Shaping a minibinder against an Akkermansia glycosyltransferase

The starting design is a small binder with three helices, set against a largely helical face of a family 4 glycosyltransferase from Akkermansia. All structures and binding outcomes here are computed predictions, and none comes from an experiment.

Target, possibly a single domain of the protein: GVPTPEPVGGRLTQEKGVLPLVQAWERLAPPGRTLYLMGDGPLRGELERYVASRRLESIRLTGFIPHEEQGAVRAACGLAVAPSLWEETFGMVVLESWLHGTPVIVTPRGGLPELISHGRNGWIAREPSADALAETLRTALEEEERWPSMGAHGQQLLSSTYSPAAWLQSMGSLLEELRLFRQSPNITAS

Starting binder: MSERERAFRDGFIAWTQGFVRSGFITEDEKREALAEFDRLSDELREDVGLTDDEIAEIYREHMR

Here is the predicted structure of the unmutated complex.
């Protein structure tokens, strides 16, 4: 179908910044583009009414998409938006987007803005507002030719720096620090 | 295991499954990673003496 640059995955809640994203899309009104909002949640009804009342035909709410299928949807769209990172374990939207070679727009909240090299593997909106998201979306849409190489850079970071093995190694180091802190050399002979 | 600790474990499973689907690791490597995750959790509990809630908090903080 028509290329769809900005899916939002997961549960549709106010904490995930979905409404500011919808408002950003409304203000930008990019011709020939569709924003897909994946998922369901308590905000769905409000979003449907907002989209309908303002006749935003370029925004489609898909409903629930199984987690294992969301990455392929993001890849088909070419660009993902994660307007809020800190409510999800491991920043899964960013990592799942990169696993499928898809660059991502994030907001500066949470711990994962450090993963994003602005303009190289994704973009960081200056704040989680509709104006800032629209500004960042405009920039990203103007650079569509670069999306595949940006997604590939994210993929490389996952395989080298942010892999499950790297995380487990880091956790193992923390375990050793906690052992030393809690169990000063107090060896019990039994 | 607390519900919060279980939620982190489920997130780790989903994360590693993404790597399997993308071809970055094998199903065997996923199983080994999960076994290591469980081993570290058990050692935090049994060797360091942390409660389930303390383990969940460490996982939350370690994400950063």
């Amino acid at each position: 179908g028509v290329p769809t640059p900005e899916p939002v995955g997961g549960r549709l809640t106010q904490e995930k910044g979905v409404l500011p994203l919808v408002q950003a899309w409304e203000r930008l009104a990019p011709p020939g583009r569709t924003l897909y909002l994946m998922g369901d949640g308590p905000l769905r009804g409000e979003l449907e009414r907002y989209v309908a009342s303002r006749r935003l035909e370029s925004i489609r709410l898909t409903g629930f998409i199984p987690h294992e299928e969301q990455g392929a949807v993001r890849a088909a769209c070419g660009l993902a938006v994660a307007p809020s990172l800190w409510e999800e374990t491991f920043g899964m939207v960013v990592l799942e987007s990169w696993l499928h070679g898809t660059p991502v727009i994030v907001t500066p909240r949470g711990g994962l803005p450090e993963l994003i090299s602005h303009g190289r593997n994704g973009w960081i909106a200056r704040e989680p507002s509709a104006d800032a998201l629209a500004e960042t979306l405009r920039t990203a849409l103007e650079e569509e030719e670069r999306w595949p190489s940006m997604g590939a850079h994210g993929q490389q970071l996952l395989s080298s720096t942010y892999s499950p093995a790297a995380w487990l190694q880091s956790m193992g180091s923390l375990l050793e620090e906690l052992r030393l802190f809690r169990q000063s050399p107090n060896i019990t002979a039994s | 295991m607390s519900e919060r600790e279980r939620a982190f474990r489920d997130g780790f499973i989903a994360w590693t499954q993404g790597f399997v689907r993308s071809g970055f690791i094998t199903e065997d490597e996923k199983r080994e990673a999960l076994a290591e995750f469980d081993r570290l959790s058990d050692e935090l509990r049994e060797d360091v003496g942390l409660t389930d809630d303390e383990i969940a908090e460490i996982y939350r903080e370690h994400m950063r």

The binder's first helix lays Phe12, Trp15 and Phe19 around the target's Pro164, with neighbours reaching Leu95, Leu99 and Trp167. Its other helices cover target Trp167, Leu168, Met171 and Leu175, while binder Glu43 and Asp47 form salt bridges with target Arg179. Each mutant is built from the best design so far, the parent, and compared with it. Swaps are always in the binder.

Mutant 1 has serine in place of Phe12 and glutamine in place of Met63. Both old residues touch target Phe90, and Phe12 also meets Pro164, Trp167 and Leu168. Computed binding goes down sharply, and the parent stays. No reliable bound arrangement emerges. Losing a large ring from a hydrophobic patch is a plausible cause, though the swaps are not separated.

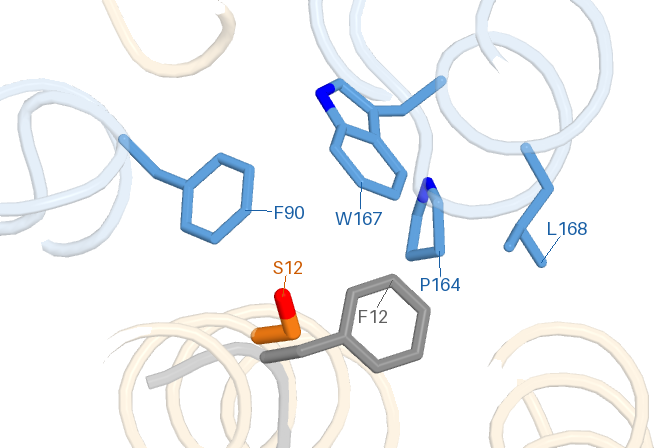
Serine in place of Phe12, laid onto the parent's pose near target Phe90, Pro164, Trp167 and Leu168, with the old side chain gray, the new one orange and target residues blue. Only one of the repeated predictions is pictured each time, with dashes for its possible hydrogen bonds; the discussion ignores those that don't recur across predictions.

Mutant 2 has alanine in place of Ser22, which rests against target Leu99. It comes out ahead in the prediction and becomes the parent. Ala22 keeps that contact, and binder Arg21 gains a hydrogen bond to target His67. A methyl group probably suits the leucine better than a hydroxyl does, and alanine also favors a helix.

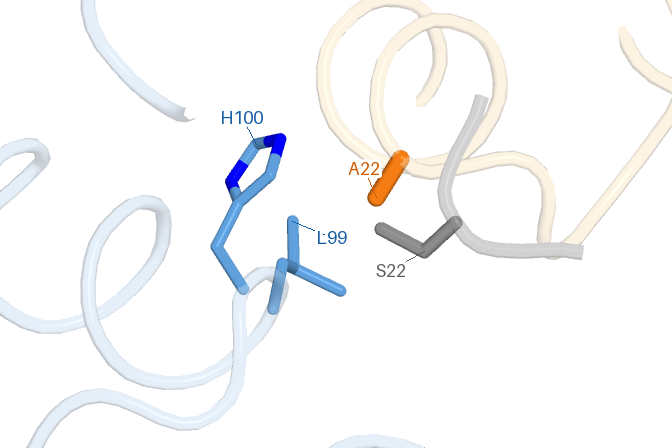
Alanine in place of Ser22, beside target Leu99 and His100.

Mutant 3 has tyrosine in place of Phe19 and histidine in place of Ala33. Phe19 contacts target Leu99, Leu158, Ser163 and Pro164, while Ala33 only grazes Leu168. The pair is predicted to be helpful, and both swaps carry forward. Tyr19 keeps most of the ring packing, adds Leu95 and hydrogen-bonds to the target backbone at Leu158 and Tyr162. His33 reaches Ala165 and Leu168. Either the polar anchor or the fuller packing could explain the gain.

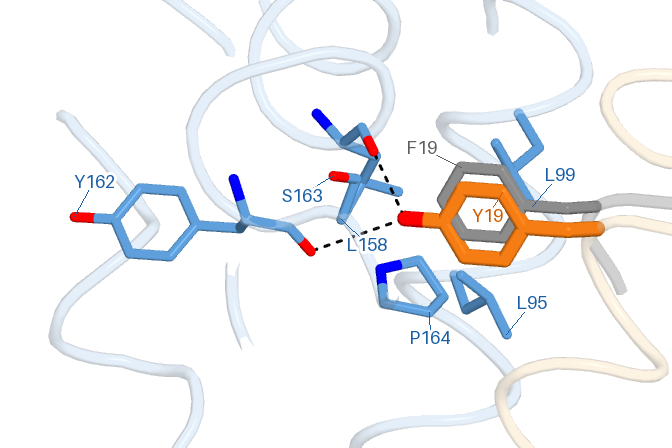
Tyrosine in place of Phe19, among target Leu95, Leu99, Leu158, Tyr162, Ser163 and Pro164.

Mutant 4 has alanine in place of Glu43, which touches target Leu175 and pairs with Arg179, and glutamate in place of Arg60, which has no lasting target contact. Computed binding hardly moves, so the parent stays. Ala43 still meets Leu175, and Glu60 remains unengaged. The lost salt bridge seems dispensable, perhaps because binder Asp47 also pairs with Arg179.

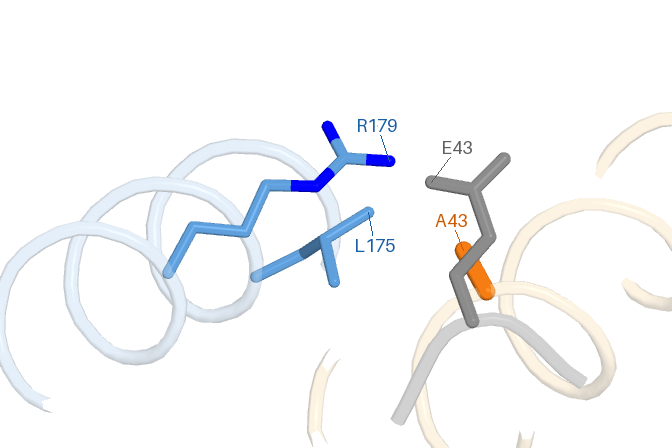
Alanine in place of Glu43, near target Leu175 and Arg179.

Mutant 5 has glutamate in place of Arg21 and arginine in place of Glu43. Arg21 contacts target His67 and Glu68 and pairs with Glu96, while Glu43 pairs with Arg179. This mutant comes out behind in the prediction and is dropped. Glu21 now sits near the acidic Glu68. Arg43 finds target Glu176 but lies close to Arg179, which loses its bridge to binder Asp47. Repulsion at either site may contribute.

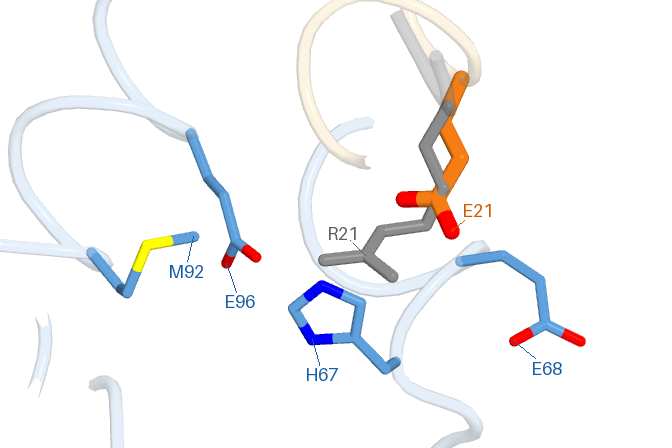
Glutamate in place of Arg21, near target His67, Glu68, Met92 and Glu96.

Mutant 6 has tyrosine in place of Phe12, which lies on target Pro164, Trp167 and Leu168, and aspartate in place of Phe37, which touches Trp167. The pair is predicted to be harmful and is not kept. Tyr12 retains its packing and hydrogen-bonds to the Pro164 backbone, but Asp37 makes only glancing contact, and binder Trp15 loses Trp167. Added polarity may unsettle this hydrophobic cluster.

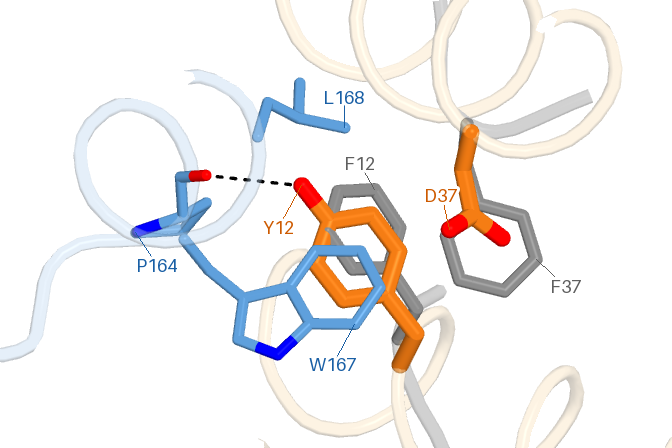
Tyrosine in place of Phe12 and aspartate in place of Phe37, around target Pro164, Trp167 and Leu168.

Mutant 7 has serine in place of Ala22, next to target Leu99, and asparagine in place of His33, which meets Ala165 and Leu168. Computed binding goes down, and the parent stands. Ser22 scarcely reaches Leu99, and Asn33 keeps only Leu168. New salt bridges from binder Arg60 and Arg64 to target Glu87 do not compensate. The result fits the earlier preference for Ala22, though Asn33 may share the cost.

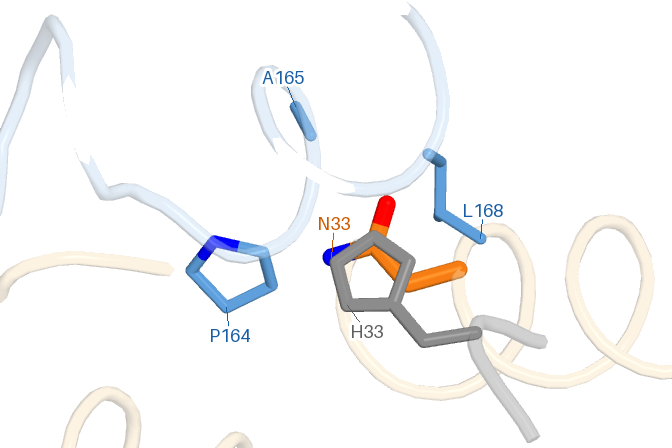
Asparagine in place of His33, near target Pro164, Ala165 and Leu168.

Mutant 8 has aspartate in place of Glu36, which touches target Leu168, and lysine in place of Glu43, the partner of Arg179. The swaps are predicted to be harmless but bring no gain, so neither is kept. Asp36 still meets Leu168, and Lys43 rests on Leu175 despite the like charge of Arg179 nearby. That tolerance suggests Glu21 was the larger problem in mutant 5, although lysine is not arginine.

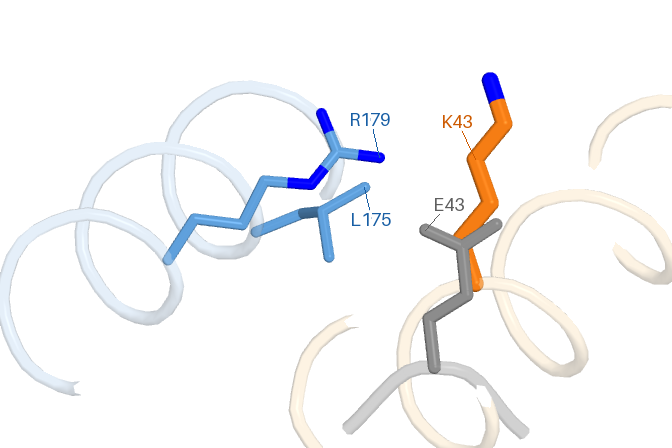
Lysine in place of Glu43, beside target Leu175 and Arg179.

Mutant 9 has glutamine in place of His62, which lies against target Trp167 and Met171. The prediction comes out about level, leaving the parent in place. Gln62 preserves both contacts and a backbone hydrogen bond with Trp167, so the ring itself appears unnecessary.

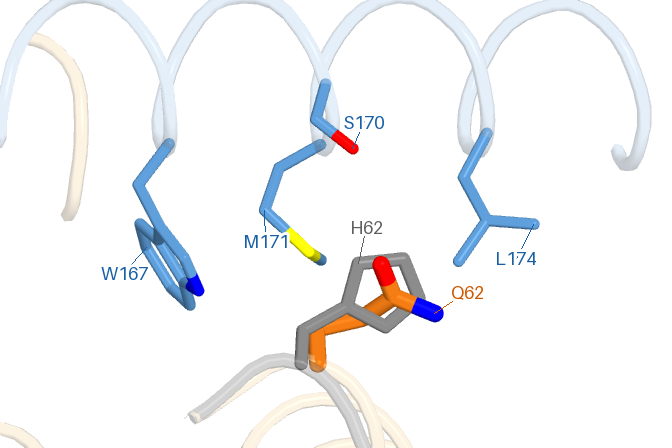
Glutamine in place of His62, near target Trp167, Ser170, Met171 and Leu174.

Mutant 10 has leucine in place of Gly18, which skims target Leu95, Glu96 and Leu99, and methionine in place of Tyr19, the anchor to the Leu158 and Tyr162 backbone. Computed binding is about unchanged, and the parent stays. Leu18 packs against target Met92, Leu95, Glu96 and Leu99, while Met19 touches only Ser163 and Pro164 and loses the hydrogen bonds. A gain at one position may offset a loss at the other.

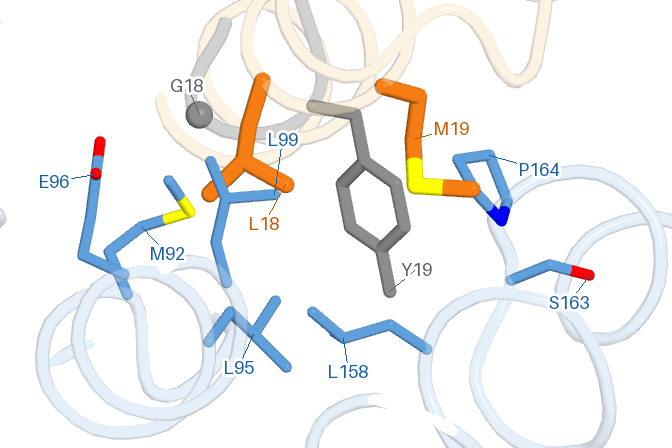
Leucine in place of Gly18 and methionine in place of Tyr19, around target Met92, Leu95, Leu99, Leu158 and Pro164.

Mutant 11 has valine in place of Glu43, beside target Leu175 and Arg179, and isoleucine in place of Tyr59, which covers Trp167 and Met171. The pair is predicted to be neutral and is set aside. Val43 touches both neighbours without a salt bridge, and Ile59 keeps only Trp167. Other binder residues around Met171 probably cushion the loss.

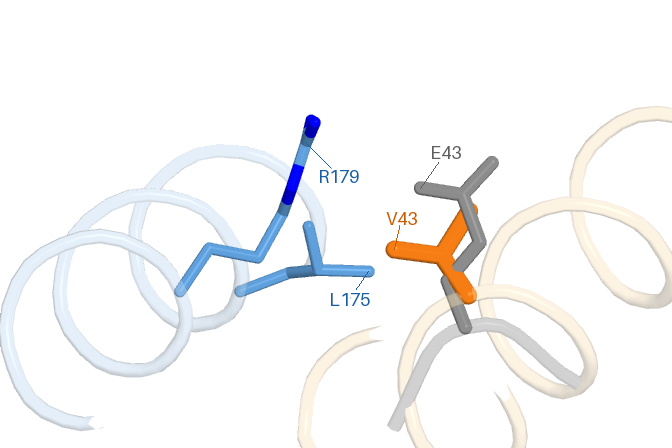
Valine in place of Glu43, with target Leu175 and Arg179.

Mutant 12 has serine in place of Thr16, which touches target Pro164, and leucine in place of Tyr19, which spans Leu95, Leu99, Leu158 and Pro164. It falls behind the parent in the prediction and is discarded. Ser16 only brushes Pro164, while Leu19 keeps Leu99 and Pro164 but loses the backbone hydrogen bonds. Both side chains shrink, and unlike in mutant 10, no enlarged neighbour is there to compensate.

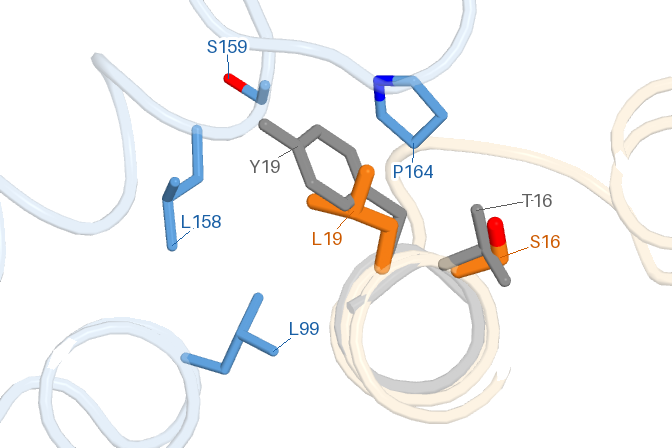
Serine in place of Thr16 and leucine in place of Tyr19, with the old binder laid onto the new pose near target Leu99, Leu158, Ser159 and Pro164.

Mutant 13 has glutamine in place of Phe24, a loop residue touching target Leu99, Gln155 and Ser159, and arginine in place of Phe37, beside Trp167. Computed binding stays much the same, so the parent remains. Gln24 trades its packing for a hydrogen bond to Ser159, and Arg37 only grazes Trp167 and Leu168. Neither ring appears essential.

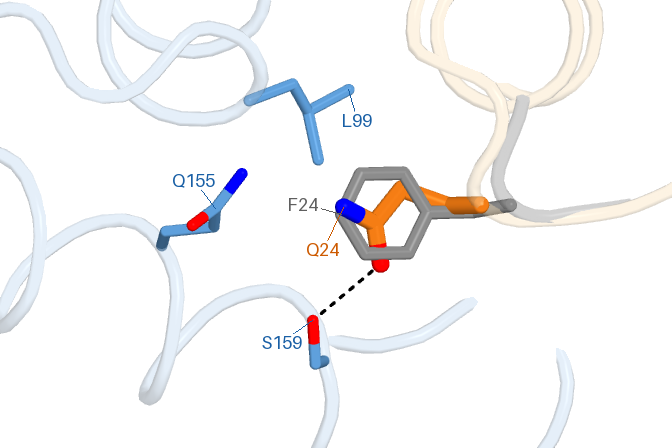
Glutamine in place of Phe24, near target Leu99, Gln155 and Ser159.

Mutant 14 has just aspartate in place of Phe37, the ring against target Trp167. The swap is predicted to be harmless, without improving on the parent, which stays. Asp37 hardly touches the target. Mutant 6 shares this swap and this parent, so its decline points to Tyr12, alone or in combination. The hydroxyl may cost more to bury than its hydrogen bond repays.

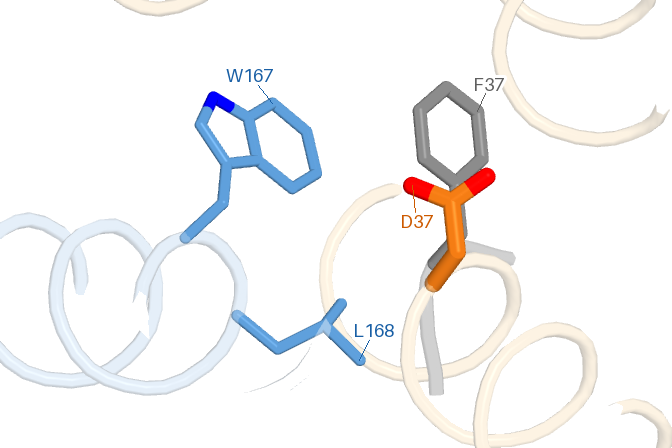
Aspartate in place of Phe37, near target Trp167 and Leu168.

Mutant 15 has leucine in place of Thr16, against target Pro164, and alanine in place of Gly18, which skims Leu95, Glu96 and Leu99. Computed binding goes up, and this becomes the parent. Leu16 keeps Pro164, and Ala18 settles against Leu95. Both are more hydrophobic and more helix-favoring than the old residues, so either may help. Binder Arg21 loses its hydrogen bond to target His67, which is apparently expendable.

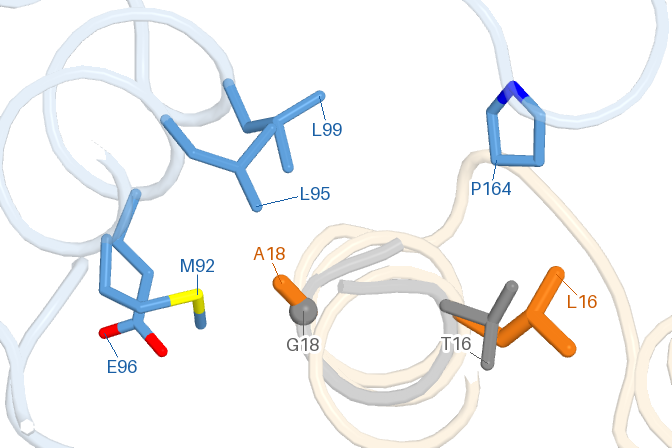
Leucine in place of Thr16 and alanine in place of Gly18, around target Leu95, Glu96, Leu99 and Pro164.

Mutant 16 has proline in place of Leu40 and tyrosine in place of Ile58, both of which touch target Met171. It comes out far behind in the prediction and is dropped. Pro40 loses Met171 and only grazes Leu175, while Tyr58 spreads over Met171, Leu174 and Leu178. Binder Tyr19 loses its hydrogen bond to target Tyr162. Proline disrupting the second helix is a likely cause, though crowding by Tyr58 cannot be excluded.

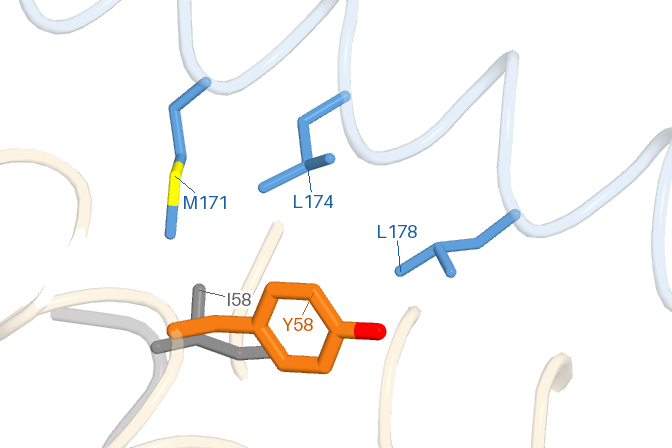
Tyrosine in place of Ile58, beside target Met171, Leu174 and Leu178.

The best design overall is mutant 15, which carries Leu16, Ala18, Tyr19, Ala22 and His33. Its predicted binding is far better than the starting design's, and its interface is modelled with confidence.

Final binder: MSERERAFRDGFIAWLQAYVRAGFITEDEKREHLAEFDRLSDELREDVGLTDDEIAEIYREHMR

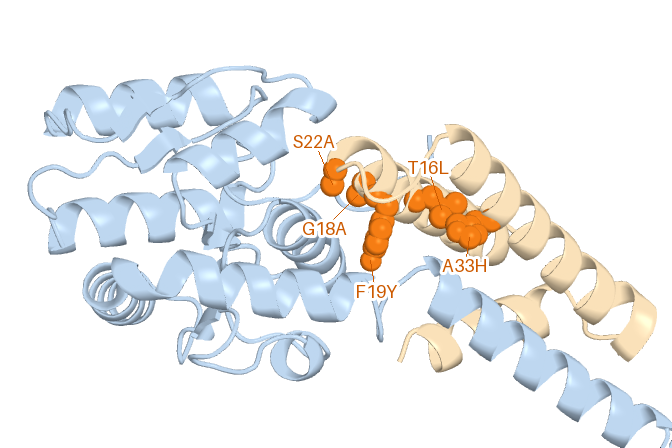
The final complex, with the target pale blue, the binder pale orange and side chains that differ from the start as orange spheres.

The predictions favor a binder whose first helix covers the target's hydrophobic patch at Leu95, Leu99, Pro164 and Trp167. That means phenylalanine at binder position 12, alanine at 22, and nonpolar, helix-favoring residues at 16 and 18. Tyrosine suits 19, where it both packs and reaches the target backbone. Trp15 sits centrally but is never varied, and His33, against target Leu168, improves the prediction only as part of a pair.

On the other helices, the predictions favor keeping Leu40 and Ile58 against target Met171, while binder positions 24, 36, 37, 43, 59 and 62 accept substitutes. They favor retaining Arg21 near the target's acidic Glu68 and Glu96. The swaps to avoid, mostly inferred from pairs, are hydroxyl-bearing residues at 12 or 22, acid at 21, shrinking 16 and 19 together, and proline within the second helix.